Biochemist: A phenylalanine flanked by leucines and methionines marks this helical site on the UPF0342 protein SAMN02745249_01401 from Carnobacteriaceae.

The target sequence is: MANIYDTANQLEGELREAEQYKALAKAYEEIRADEAASEVLTEFQALQQTLYEKQQAGEEISEEEALQAQNVSGKMTENELTMELMEKERALNQVLNDINGIIMKPVQDIYQG

The starting nanobody is: DVQLVESGGGLVQAGGSLRLSCAASGFTLSFYDVYWGRQAPGKGREWVSGIRWFGGKTAYASSVKGRFTISRDNAKNTLYLQMNNLKPEDTALYYCAKYQFLRLGSDYWGQGTQVTVSS

Numbering runs sequentially along each chain, with no antibody scheme. How do the two meet?

Structural biologist: Every structure and outcome here is computed, and none is confirmed by experiment. The binder's W53 in CDR2 and F101 and L102 in CDR3 gather around that phenylalanine, target F44. Other CDR3 residues follow a polar stretch formed by target E89, N93 and N97.

Biochemist: How would you characterise the impact of the binder mutations F31L and Y35D on the bound state?

Structural biologist: It is predicted to be destabilised. In CDR1, leucine still rests against target L51 and I61, and D35 gains a salt bridge to target R90. Binder L102 loses target L41, but the contacts don't single out either mutation.

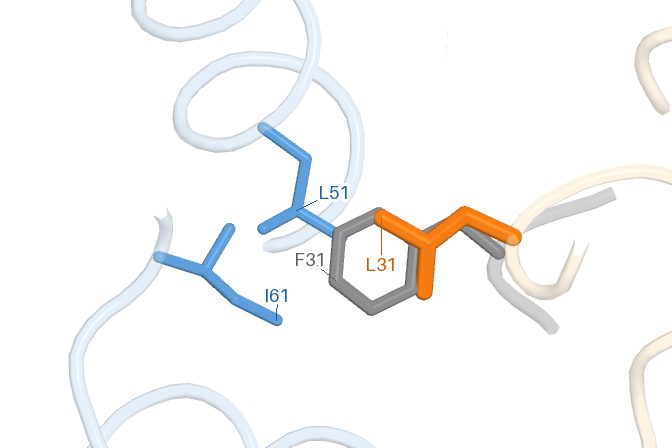
F31L beside target L51 and I61, with the old side chain gray, the new one orange and target residues blue. These views use one predicted model apiece and draw its polar contacts as dashes; only those that persist from model to model count as bonds in the text.

Biochemist: Does D107S help or hurt?

Structural biologist: It hurts, in the prediction. Serine keeps this CDR3 position's hydrogen bonds to target N93 and N97, so aspartate's charge may make it the better partner for those amides.

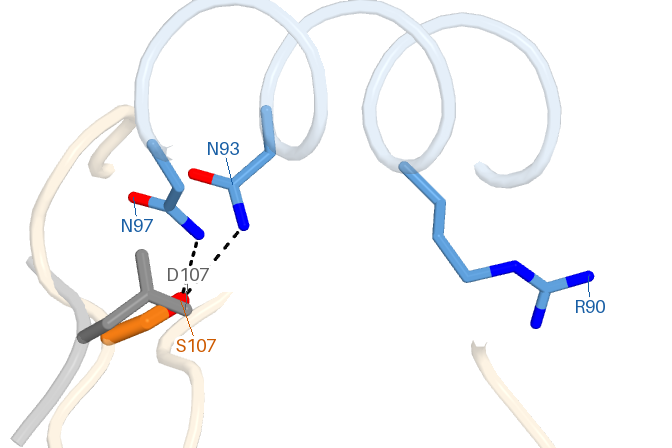
D107S near target R90, N93 and N97.

Biochemist: Rate Y99Q as a modification to binding.

Structural biologist: Harmful, the prediction suggests. This CDR3 tyrosine hydrogen-bonds to target E89 and lies against N93, whereas glutamine hardly reaches either. The ring probably supplies both reach and surface.

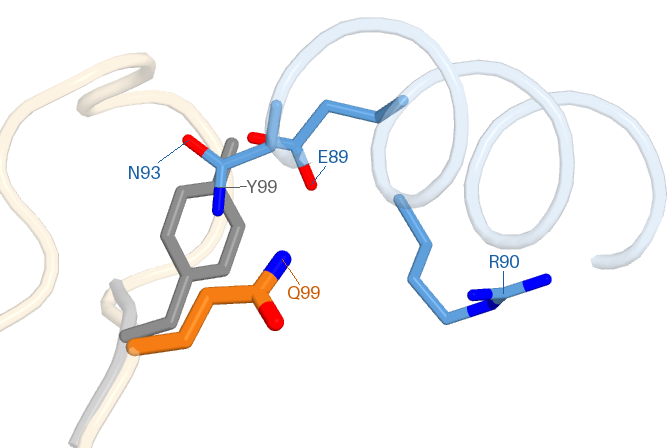
Y99Q with target E89, R90 and N93.

Biochemist: What do F31L and Y99F together do to the bound state?

Structural biologist: They are modelled as destabilising it. F99 keeps a ring against target E89 and N93 but has no hydroxyl for the hydrogen bond. L31 trades target I61 for Q55, so either mutation could contribute.

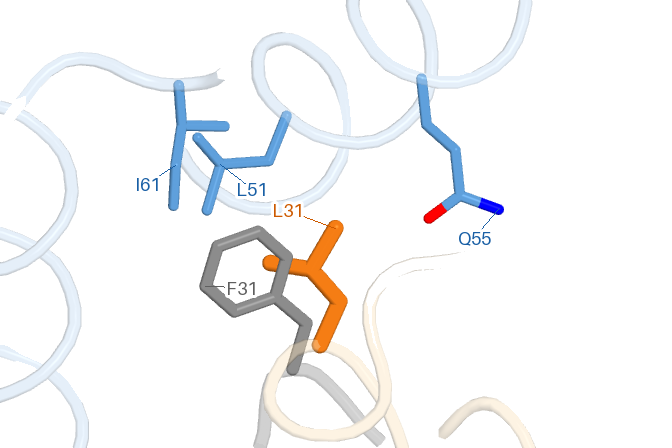
F31L among target L51, Q55 and I61.

Biochemist: Does D107Q help or hurt?

Structural biologist: It hurts predicted binding. Glutamine holds the hydrogen bond to target N93 and drops the one to N97. Like serine it is neutral, again suggesting that a carboxylate suits this spot.

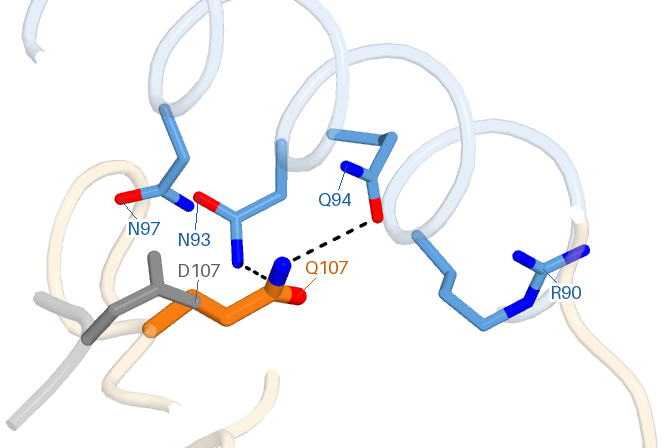
D107Q near target N93, Q94 and N97.

Biochemist: How do you rate Y99N with D107S?

Structural biologist: Very harmful, by the computed result. This mutant can't be placed reliably on the target, so its contacts offer no explanation. Weakening two attachments to the same polar stretch is a plausible cause.

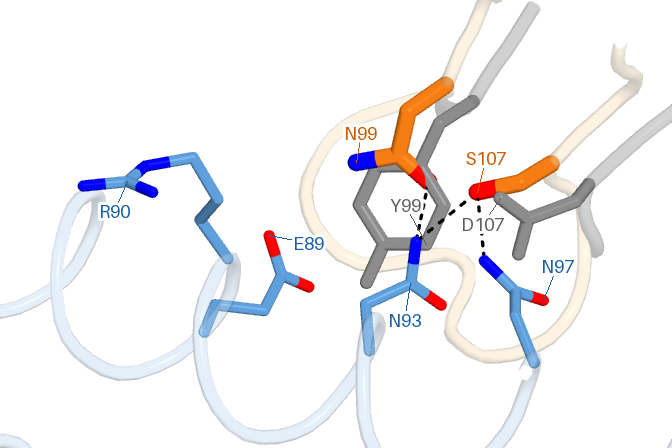
Y99N and D107S with target E89, N93 and N97.

Biochemist: How does the bound state respond to F54E and L104P?

Structural biologist: It is predicted to be stabilised, and this mutant becomes the parent sequence. In CDR2, F54's contact with target A69 gives way to E54 against T77. In CDR3, proline keeps leucine's contact with target E89, loses N93 and may stiffen the loop. The whole binder shifts, bringing its F31 onto target A66 and A69 while its F101 loses target M76 and a backbone hydrogen bond to Q48. Neither mutation can take sole credit.

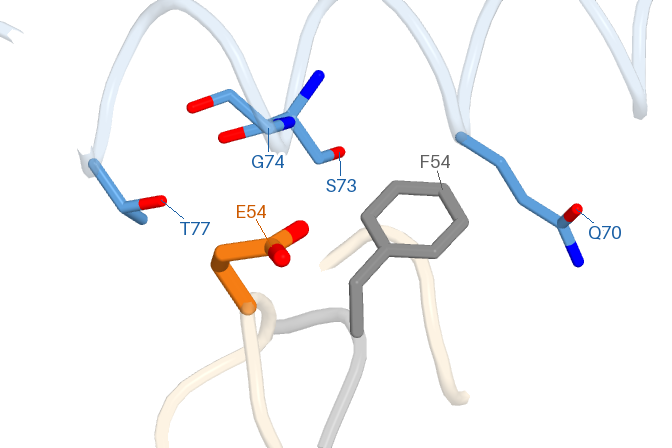
F54E near target S73 and T77, with the old binder laid onto the new pose.

Biochemist: On that parent, do Y99H and D107Q help or hurt?

Structural biologist: They are expected to hurt. Histidine preserves the hydrogen bond to target E89 without tyrosine's packing, and Q107 loses the bonds to target N93 and N97. Binder G105 also loses its backbone bond to that N93.

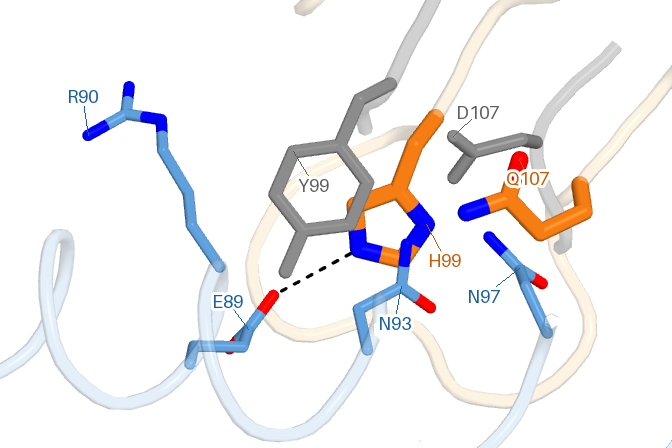
Y99H and D107Q beside target E89, N93 and N97.

Biochemist: Rate R52Y with E54A.

Structural biologist: Neutral, as predicted, so the parent stays. Tyrosine lies against target R90 as arginine does, giving up a salt bridge to target E87 but removing a close pairing of positive charges. Those effects may offset each other. Binder residue 54 exchanges target T77 for M86.

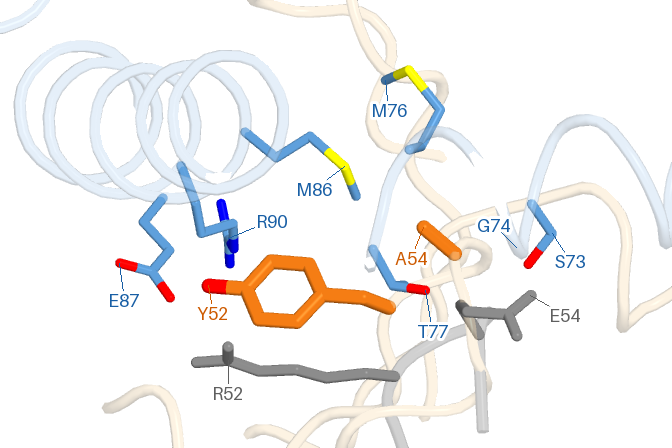
R52Y and E54A with target T77, M86, E87 and R90.

Biochemist: How would you characterise the bound state with G55D and R103K?

Structural biologist: Stabilised, in the prediction, and both join the parent sequence. The mutated residues don't explain it. D55 only grazes target T77, where glycine has no steady partner, and K103 gives up arginine's hydrogen bond to target Q49 and contact with target Y52. The benefit may be indirect, since binder F101 recovers target M76 and its backbone bond to Q48.

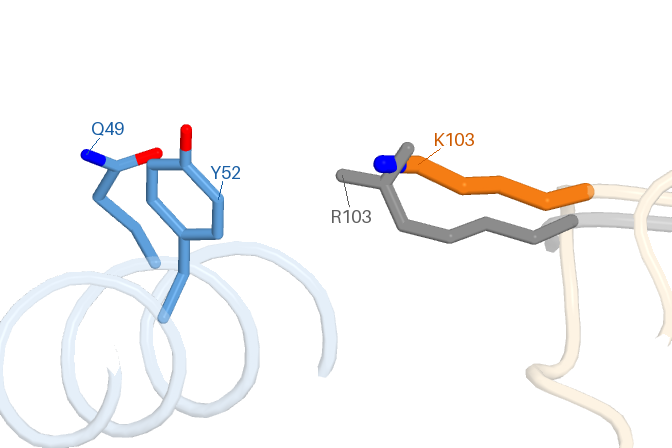
R103K beside target Q49 and Y52.

Biochemist: Do R52L and Y99E help or hurt?

Structural biologist: They hurt predicted binding badly. Leucine still touches target R90. E99 hydrogen-bonds to target N93 but loses tyrosine's packing and its bond to target E89, whose negative charge may now repel it.

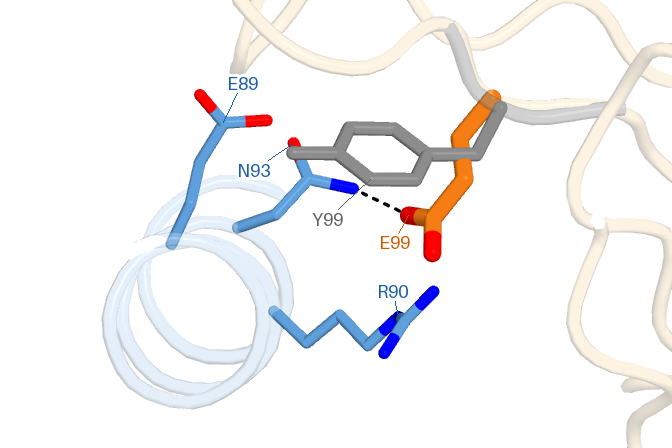
Y99E with target E89, R90 and N93.

Biochemist: Your rating for T28I with E54Y?

Structural biologist: Most likely neutral, going by the prediction, so neither is kept. In CDR1, isoleucine settles against target I61, which threonine only brushes. Y54 adds target M83 and replaces a salt bridge to target R90 with a hydrogen bond. Binder F31 meanwhile loses target I61, so gains and losses may balance.

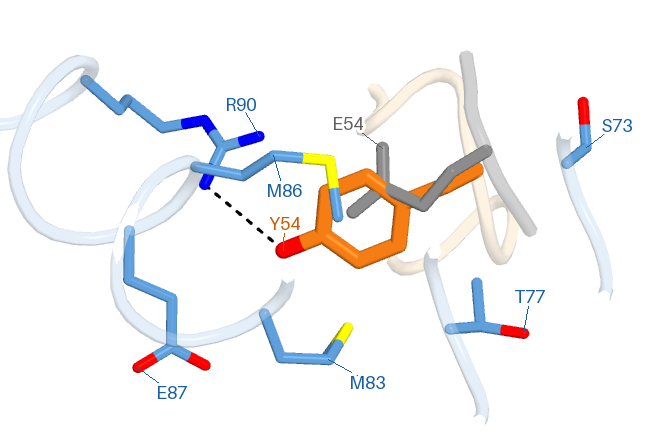
E54Y among target T77, M83, M86 and R90.

Biochemist: What is the impact of R52I and W53V on the bound state?

Structural biologist: It is modelled as strongly destabilised. Tryptophan spans target F44, S73, M76 and M86, while valine finds no lasting contact. Uncovering that largely hydrophobic patch is probably costly, though isoleucine also withdraws from target R90.

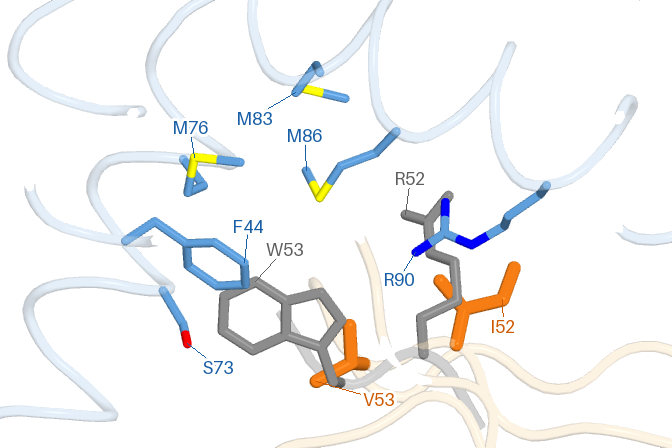
R52I and W53V with target F44, M76, M86 and R90.

Biochemist: Do Y32N and G105Q help or hurt?

Structural biologist: They are predicted to hurt a great deal. Binder residue 32 is peripheral either way. Q105 keeps glycine's backbone bond to target N93, adds hydrogen bonds to N93 and N97, and touches L96. Those gains leave the result unexplained, although binder W53 loses target M76 and binder F31 loses target I61.

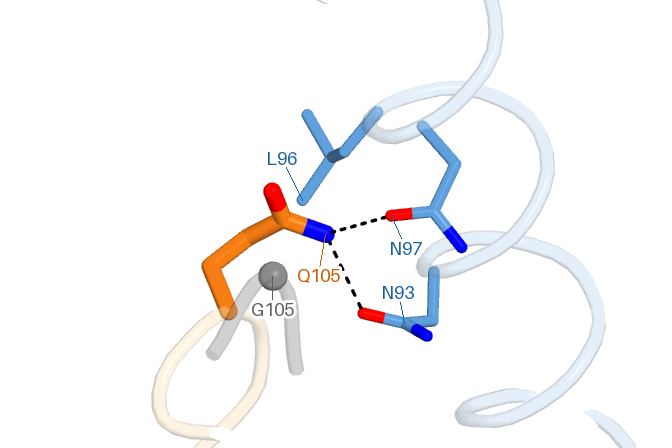
G105Q beside target N93, L96 and N97.

Biochemist: Rate Q100E as a modification to binding.

Structural biologist: Beneficial, the prediction suggests, and it enters the parent sequence. Glutamine at this CDR3 position only skims target Q48, while glutamate rests against it and forms a hydrogen bond. The two are nearly the same size, so the gain probably comes from the carboxylate being a stronger acceptor.

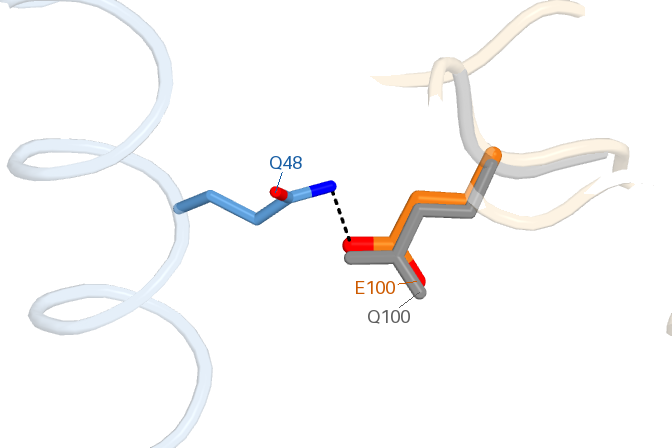
Q100E beside target Q48.

Biochemist: How would you characterise the impact of L102F on the bound state?

Structural biologist: It is predicted to be greatly destabilised. Phenylalanine keeps leucine's contacts with target L41, F44 and Q45 and its backbone bond to E89. It also reaches target Q48, which binder E100 now loses, suggesting that the larger ring crowds out a useful interaction.

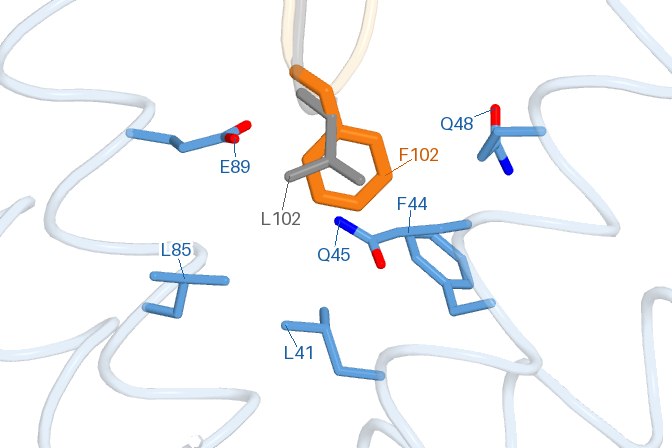
L102F among target L41, F44, Q45 and Q48.

Biochemist: Which design comes out best overall?

Structural biologist: The one carrying F54E, G55D, Q100E, R103K and L104P. It is predicted to bind far better than the starting nanobody, with a confidently modelled interface.

Its sequence is: DVQLVESGGGLVQAGGSLRLSCAASGFTLSFYDVYWGRQAPGKGREWVSGIRWEDGKTAYASSVKGRFTISRDNAKNTLYLQMNNLKPEDTALYYCAKYEFLKPGSDYWGQGTQVTVSS

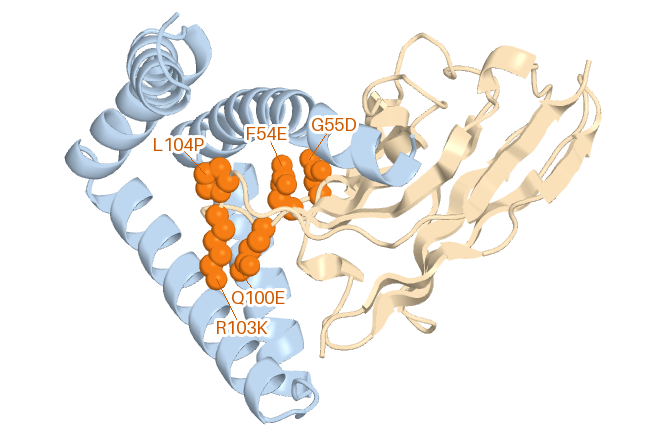
The final complex, with the target pale blue, the binder pale orange and side chains that differ from the start as orange spheres.

Biochemist: So what does this target want from a binder?

Structural biologist: The predictions favor a hydrophobic centre around target F44, made of a large aromatic at binder position 53, leucine at 102, and F101, which is well packed though never varied. Along the polar stretch they favor binder Y99, with both ring and hydroxyl at target E89, and binder D107 bridging target N93 and N97. Glutamate at binder position 100 suits target Q48.

Binder E54 with P104, and D55 with K103, are supported only as pairs. In the best design, binder D33 and E54 both form salt bridges to target R90.

The predictions argue against a bulkier ring at binder position 102, neutral replacements at 107 and replacing Y99. Shrinking W53 or enlarging G105 also looks risky, though each comes with a second mutation. Extra contacts alone are a poor guide, because a larger side chain can gain them while its neighbours lose theirs.